# A nanobody against a DUF448 domain-containing protein

The target is a DUF448 domain-containing protein from an Actinomycetes bacterium.

Target sequence: MSERSRTEPVRTCLGCRERSDRNTMLRLVVSGTAGSHVQLSPDPTGARPGRGGWIHPHCLDQAIARRGFGRAFRSGGPFDTSAVESYITALPPQ

Starting nanobody, numbered sequentially like the target: QVQLVESGGGLVQAEGSLRLSCLVSGDISSFDFMGWYRQAPGKQREFVARIWDDGDTYYADSVRGRFTISKDNSKKTLYLQMGSLQPEDTAVYYCRLVSSRPYWGQGTQVTVSS

A model of the two together, with the target as the first chain:
Amino acid sequence: MSERSRTEPVRTCLGCRERSDRNTMLRLVVSGTAGSHVQLSPDPTGARPGRGGWIHPHCLDQAIARRGFGRAFRSGGPFDTSAVESYITALPPQ
Amino acid sequence: QVQLVESGGGLVQAEGSLRLSCLVSGDISSFDFMGWYRQAPGKQREFVARIWDDGDTYYADSVRGRFTISKDNSKKTLYLQMGSLQPEDTAVYYCRLVSSRPYWGQGTQVTVSS
Repeated sequence: MSERSRTEPVRTCLGCRERSDRNTMLRLVVSGTAGSHVQLSPDPTGARPGRGGWIHPHCLDQAIARRGFGRAFRSGGPFDTSAVESYITALPPQ
Repeated sequence: QVQLVESGGGLVQAEGSLRLSCLVSGDISSFDFMGWYRQAPGKQREFVARIWDDGDTYYADSVRGRFTISKDNSKKTLYLQMGSLQPEDTAVYYCRLVSSRPYWGQGTQVTVSS
């Protein structure tokens, strides 16, 4: 059903690959390029247009370890996750 | 129990060099990746460099070409060779190791004077 993915509150985490309520996850978007790197930015409000990827904040390390951003963002990378890492590190513990 | 201990920080003049070390102690046979992060006073902690277990590396734009991350698995040590240091590189530098869970060091101070 083509409309299901747009209205469905469930997304697949780029880290653990499990489906979860998107309210528990952080949306990531491509925000540009720097040199040869594809820049990823956090989109905590979910308001930015275009294709997004989703992660649980605690799953960022898994997503980095498996280098799993390419399929989600249709790019070979390499990916700059610095802004996402900084955002998540600044979140309160929980 | 895994512990990370950074060393090699200090005071250095601009354009100088330092080599940071991070000694991994405890029972760890493998890791997904290790990395260096830094935090200047009043700023958020930021990513500096990462190395995966297979030796692949990645650098923040601000340090690419000046810093080199490496590891010596036999010595259980992660390194950061820092060259062409500038006052903007002044920060506490943290080692991070990710395996089944993340581990952080306590940090080592690097101060670059003009």

All structures and binding effects described here are computed predictions, not measurements.

## CDR3 and the target's Asp61

Following R96Y, the target is predicted to be bound less well than by the parent, the best design so far, which here is the starting nanobody. The binder's Arg96, in CDR3, forms a salt bridge with Asp61 on a target helix. Tyrosine is bulky and uncharged, so it cannot replace that ion pair. The variant has no reliably modelled binding pose, and the lost charge is a plausible cause. Arg96 stays.

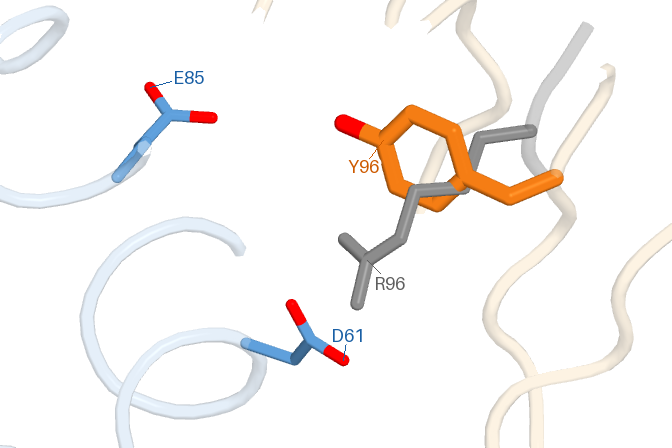
R96Y beside the target's Asp61 and Glu85, with the old side chain in gray, the new one in orange and target residues in blue. These views use one predicted model apiece and draw its polar contacts as dashes; only those that persist from model to model count as bonds in the text.

Relative to the parent, P102W seems in the model to disfavor complex formation. The binder's Pro102, also in CDR3, only grazes the target's Asp61, and with tryptophan there the complex cannot be placed with confidence. So marginal a contact explains little. Proline may help to shape the loop, or the large indole ring may not fit. The proline is kept.

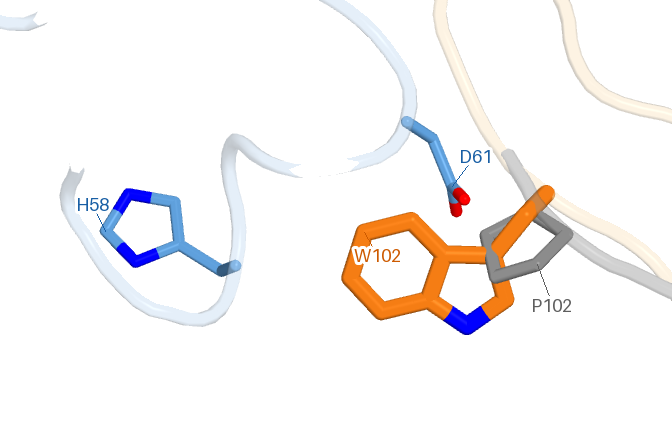
P102W with the target's His58 and Asp61.

## CDR2 between the target's Ile64 and Asp80

In the Y58F variant, the binder's predicted hold on the target is stronger. Tyr58, in CDR2, rests against the target's His37, Phe79 and Asp80, and hydrogen-bonds to Asp80. Phenylalanine gives up that bond, keeps the packing and also reaches the target's Pro78. The tyrosine's hydrogen bond is evidently dispensable, perhaps because a polar group at an interface must first repay the cost of leaving water. This design becomes the parent.

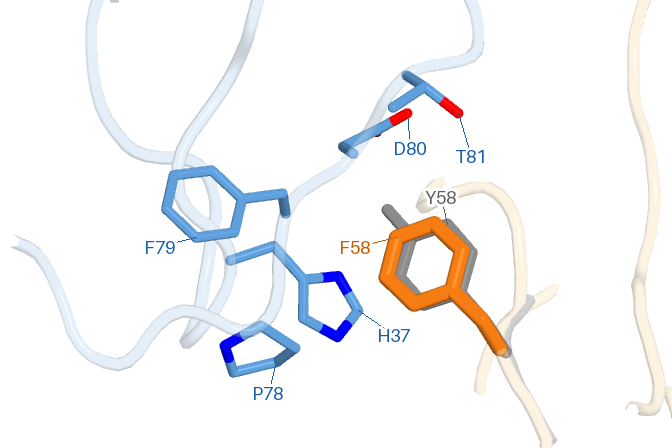
Y58F with the target's His37 and Pro78 to Thr81.

The W52N variant's affinity for the target is estimated to be higher than the parent's. The binder's Trp52, in CDR2, lies against the target's Ile64 and Arg67 and hydrogen-bonds to the Ile64 backbone, whereas the much smaller asparagine hardly reaches either residue.

Other contacts change too. The binder's Arg50 gains a hydrogen bond to the target's Thr81. Meanwhile, the binder's Phe33 leaves the target's Ala65, its Tyr37 loses a hydrogen bond to Glu85, and its Asp56 loses a salt bridge to Arg67. These losses do not account for an improvement, but removing the bulky ring may let the nanobody settle into a more favorable position. Asn52 is carried forward alongside Phe58.

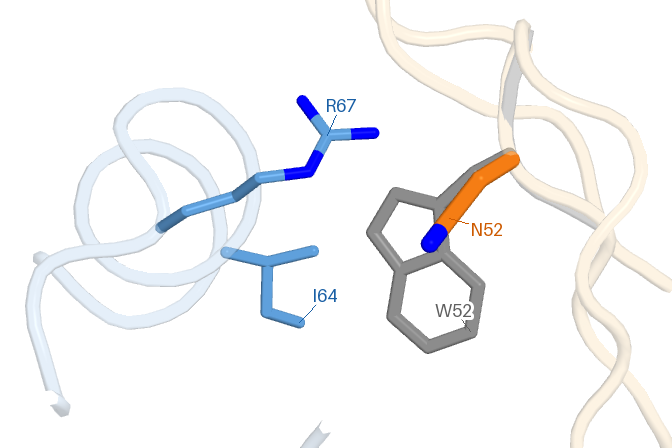
W52N with the target's Ile64 and Arg67, the parent superposed on the variant's pose.

With R50K, predicted target binding is greatly diminished. The binder's Arg50, in CDR2, lies along the target's Ile64 and Glu85, hydrogen-bonds to Thr81 and forms a salt bridge with Glu85. Lysine retains the positive charge, yet no dependable pose emerges. Charge alone therefore appears insufficient: arginine's flat guanidinium group can donate hydrogen bonds to partners spread farther apart than lysine's amine can. Arg50 remains.

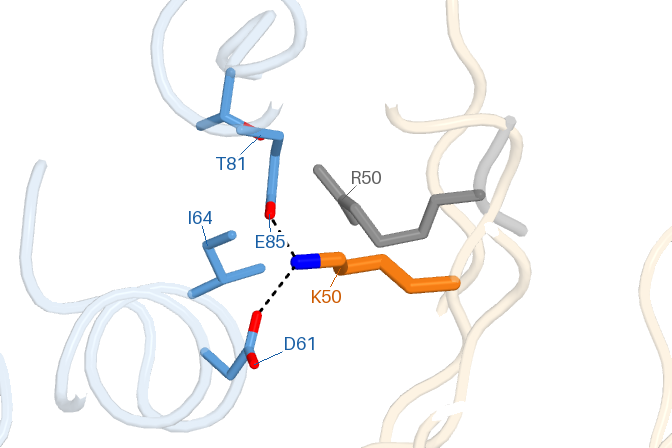
R50K with the target's Asp61, Ile64, Thr81 and Glu85.

## CDR1 and the target's Ala65

After D32P, the target is expected to be bound less well than by the parent. The binder's Asp32, in CDR1, sits against Ala65 on the target helix, and proline does the same, so the contacts do not explain the decline. Proline restricts the backbone and lacks an amide hydrogen, either of which could disturb the loop. Asp32 is retained.

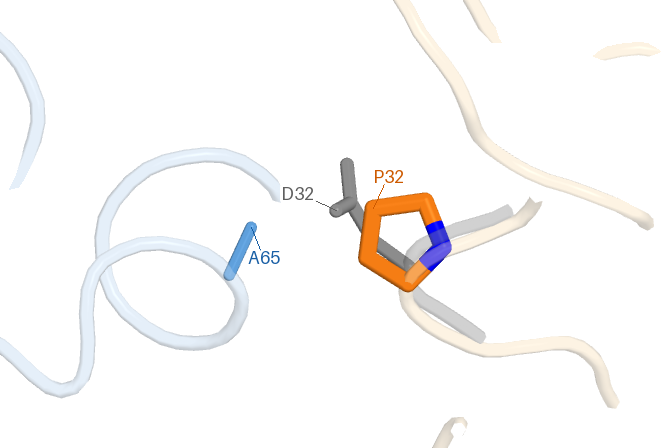
D32P with the target's Ala65.

## CDR2 along the target's Phe79 to Ser82

Relative to the parent, the CDR2 pair F58N and Y59I is predicted to favor complex formation strongly. In the parent's current pose, Phe58 leans on the target's His37 and Asp80. Asparagine keeps the Asp80 contact and hydrogen-bonds to the backbone of the target's Phe79, Thr81 and Ser82, as well as to the Thr81 side chain. At binder position 59, tyrosine and isoleucine both hydrogen-bond through their backbone to the target's Ser82.

Asparagine's short amide side chain both donates and accepts hydrogen bonds, which suits exposed backbone where a loop runs into a helix. That makes Asn58 an attractive explanation, but the substitutions arrive together and neither can be credited alone. Both pass into the new parent, which also keeps Asn52.

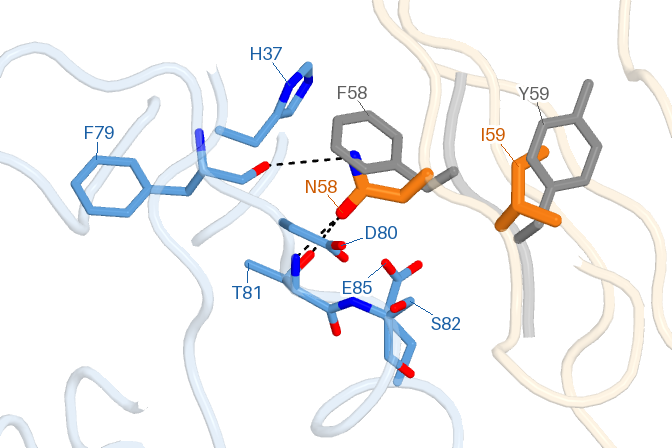
F58N and Y59I with the target's His37, Phe79 to Ser82, and Glu85.

In the N58E variant, the modelled hold on the target is much weaker. The hydrogen bonds from the binder's Asn58 to the target's Phe79, Thr81 and Ser82 give way to a complex with no trustworthy pose. Glutamate is longer, its carboxylate cannot donate hydrogen bonds, and it would bring negative charge near the target's Asp80. Any of these could contribute. Asn58 stays.

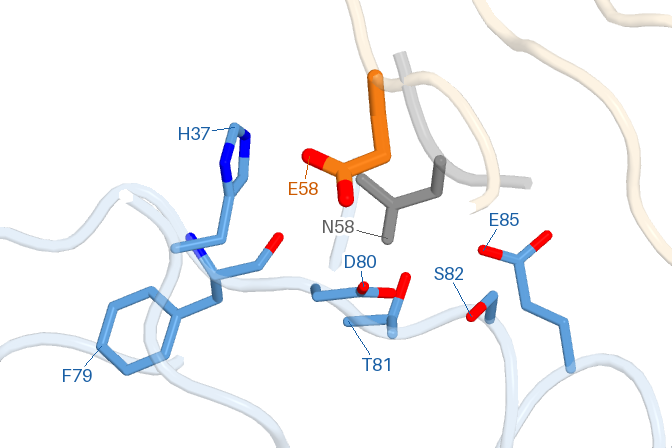
N58E with the target's His37, Phe79 to Ser82, and Glu85.

The T57I variant's affinity is estimated to be close to the parent's. The binder's Thr57 only brushes the target's His37, and so does isoleucine. Although this CDR2 residue is next to Asn58, its side chain seems to contribute little, so exchanging a hydroxyl for more hydrocarbon has little effect. The parent keeps Thr57.

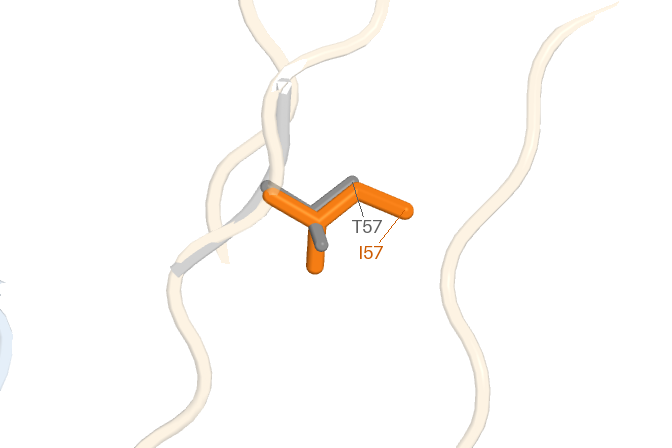
T57I, with no target residue near enough to be drawn.

With R50F and D56W together, computed target binding is sharply diminished. In the parent, the binder's Arg50 links the target's Ile64, Thr81 and Glu85, while Asp56, also in CDR2, hydrogen-bonds to the target's His37. The variant replaces both charged side chains with large aromatic ones and yields no convincing pose. Losing arginine could be enough, given the lysine result, but the effect of Trp56 cannot be separated out. Neither substitution is adopted.

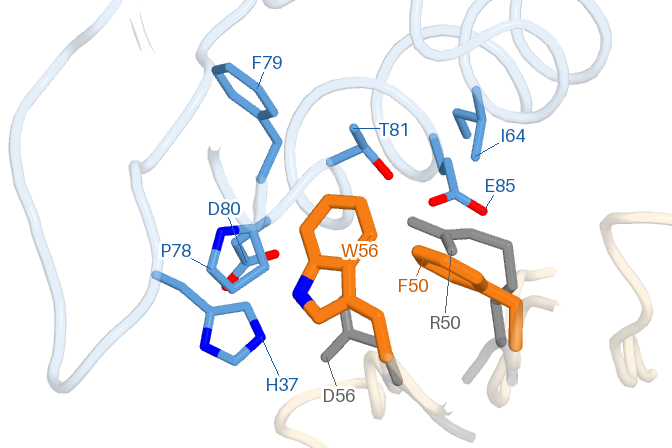
R50F and D56W with the target's His37, Ile64, Pro78 to Thr81, and Glu85.

Following N58L and V98L, the target is predicted to be bound far less well than by the parent. Leucine resembles the binder's Asn58 in shape, but its side chain cannot hydrogen-bond to the target's Phe79 to Ser82 stretch. In CDR3, Val98 rests on the target's Asp61, where a longer leucine might cause crowding. The model finds no secure pose, and either change could be responsible. Both parental residues remain.

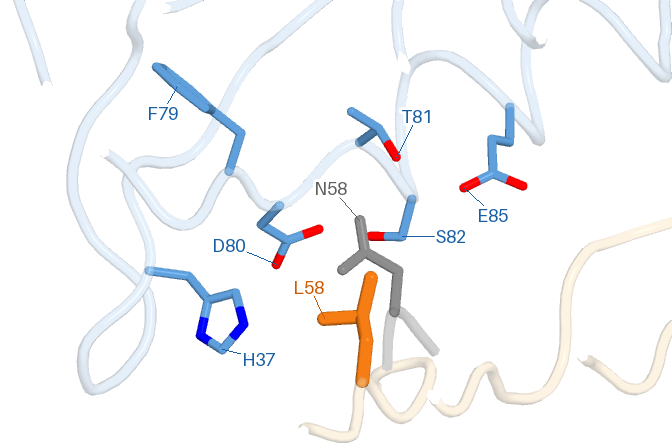
N58L with the target's His37, Phe79 to Ser82, and Glu85.

## CDR1 and CDR2 at the target's Ile64 and Ser82

Relative to the parent, F33P seems in the model to disfavor complex formation strongly. The binder's Phe33, in CDR1, covers the target's Asp61 and Ile64, whereas proline makes no consistent contact. The binder's Asp32 also loses touch with the target's Ala65, and its Ile59 loses the backbone hydrogen bond to Ser82. Removing the ring and constraining the backbone probably unsettle the binder well beyond this position. Phe33 is kept.

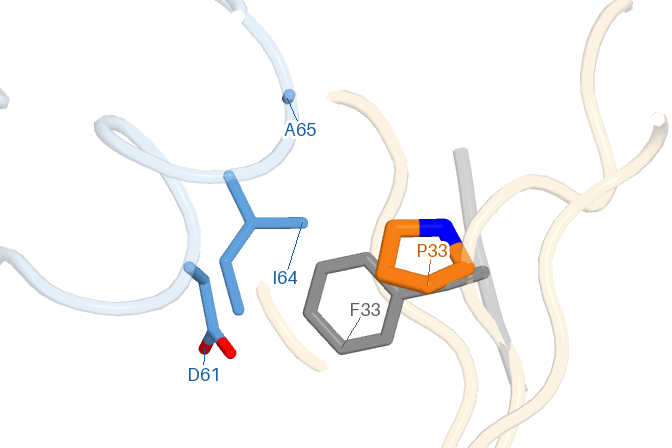
F33P with the target's Asp61, Ile64 and Ala65.

In the N58T variant, the predicted hold on the target is much weaker. Threonine touches the target's Asp80 and Ser82 but makes none of the hydrogen bonds of the binder's Asn58. The binder's Ile59 and framework Arg64 lose their hydrogen bonds to the target's Ser82, and Arg50 no longer packs against Glu85. A regained hydrogen bond from the binder's Tyr37 to Glu85 does not make up for this.

Being small and polar is apparently not enough. Taken with the glutamate result, this suggests that the reach and hydrogen-bonding pattern of the amide matter in this parent. Asn58 is retained.

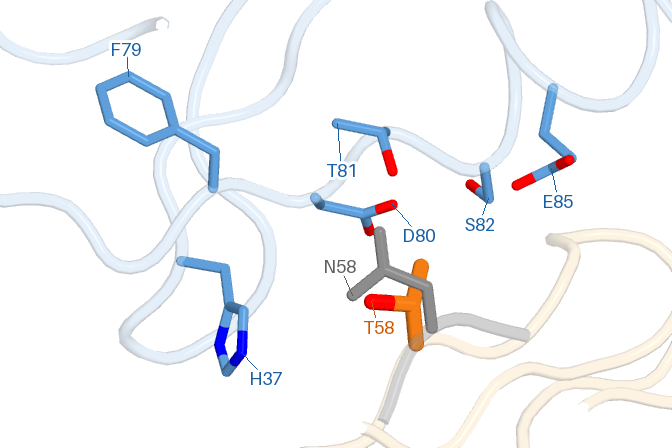
N58T with the target's His37, Phe79 to Ser82, and Glu85.

The F33Y variant's affinity is estimated to be far lower than the parent's. Tyrosine preserves the packing of the binder's Phe33 against the target's Asp61 and Ile64 and adds a hydrogen bond to Asp61. The backbone of the binder's Thr57 also gains a hydrogen bond to the target's His37. However, the binder's Ile59 and Arg64 both lose their hydrogen bonds to the target's Ser82.

Accommodating the hydroxyl may shift the nanobody, so that a local gain costs more elsewhere. The proline variant also loses the link from Ile59 to Ser82, consistent with Phe33 helping to set the binder's position. The parent is unchanged.

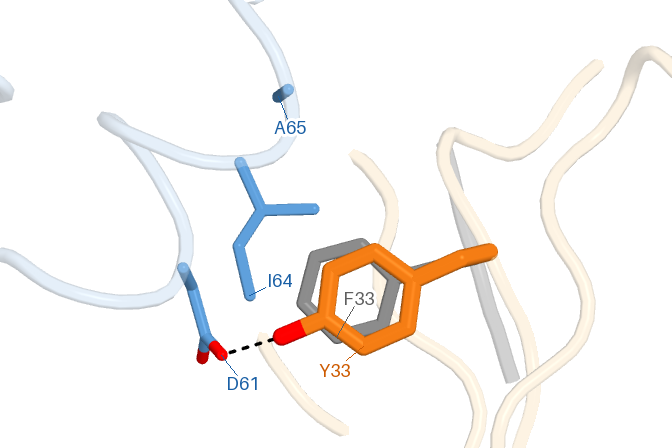
F33Y with the target's Asp61, Ile64 and Ala65.

## Around the target's Asp61, Arg67 and Ser82

With R96N, predicted target binding is greatly diminished. The binder's Arg96 still forms a salt bridge with the target's Asp61 in this parent, and the short, neutral asparagine leaves the pose uncertain. Tyrosine and asparagine differ widely in size but both lack charge, which supports the inference that the ion pair matters. Arg96 stays.

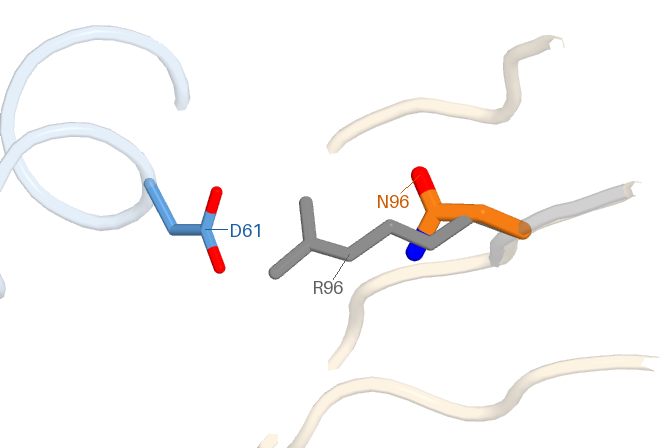
R96N with the target's Asp61, the variant superposed on the parent's pose.

After D54N and I59L, both in CDR2, the target is expected to be bound far less well than by the parent. The binder's Asp54 forms a salt bridge with the target's Arg67, while neutral asparagine keeps no lasting contact. Leucine at position 59 only skims the target's Ser82, without the backbone hydrogen bond that isoleucine makes.

The binder's Asp56 also loses its hydrogen bond to the target's His37, and Asn58 loses its bond to the Phe79 backbone, although the framework residue Phe47 gains contact with the target's Ser86. CDR2 seems to loosen broadly, but whether the lost charge or the altered branching is responsible is unresolved. Neither substitution is kept.

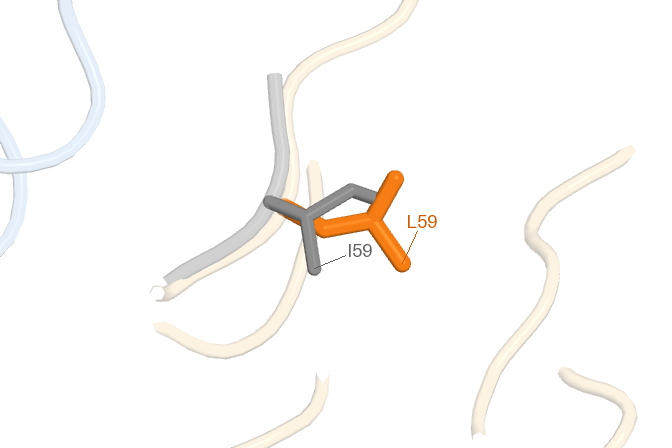
I59L, with no target residue near enough to be drawn.

## The assembled interface

The best design overall carries W52N, Y58N (by way of phenylalanine) and Y59I. It is predicted to bind far better than the starting nanobody, with a confidently modelled interface.

Final sequence: QVQLVESGGGLVQAEGSLRLSCLVSGDISSFDFMGWYRQAPGKQREFVARINDDGDTNIADSVRGRFTISKDNSKKTLYLQMGSLQPEDTAVYYCRLVSSRPYWGQGTQVTVSS

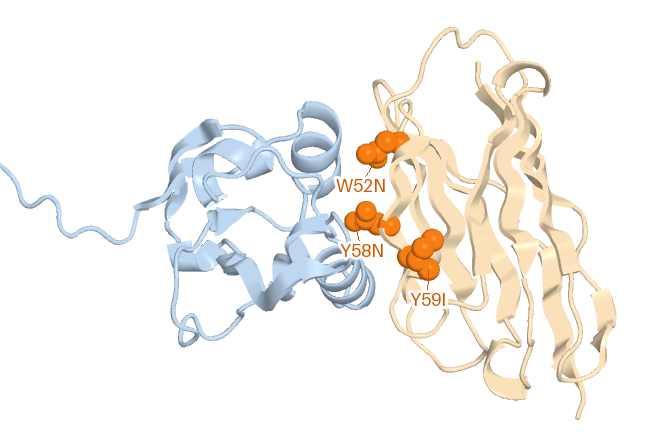
The whole final complex, with the target in pale blue, the binder in pale orange and the side chains that differ from the start as orange spheres.

## What the target asks of a binder

The predictions favor arginine at binder positions 50 and 96, facing the target's Glu85 and Asp61. They favor asparagine at 58 to hydrogen-bond along the target's Phe79 to Ser82, here paired with Ile59, whose backbone also reaches Ser82. Position 33 is best served by phenylalanine against the target's Asp61 and Ile64, and position 52 by the smaller asparagine in place of tryptophan.

The binder's Asp54 and Asp56 meet the target's Arg67 and His37, and Val98 rests on Asp61, though each is varied only alongside another change. The framework contributes as well, untested by substitution: the binder's Arg64 engages the target's Asp80 and Ser82, while Tyr37, Gln44, Arg45 and Phe47 lie along the target helix from Ser82 to Ala90. Binder position 57 tolerates threonine or isoleucine.

The predictions argue against neutral residues at binder position 96, lysine at 50, glutamate or threonine in place of Asn58, proline at 32 or 33, and tryptophan at 102. They also disfavor tyrosine at 33, whose added hydrogen bond comes with the loss of those to the target's Ser82.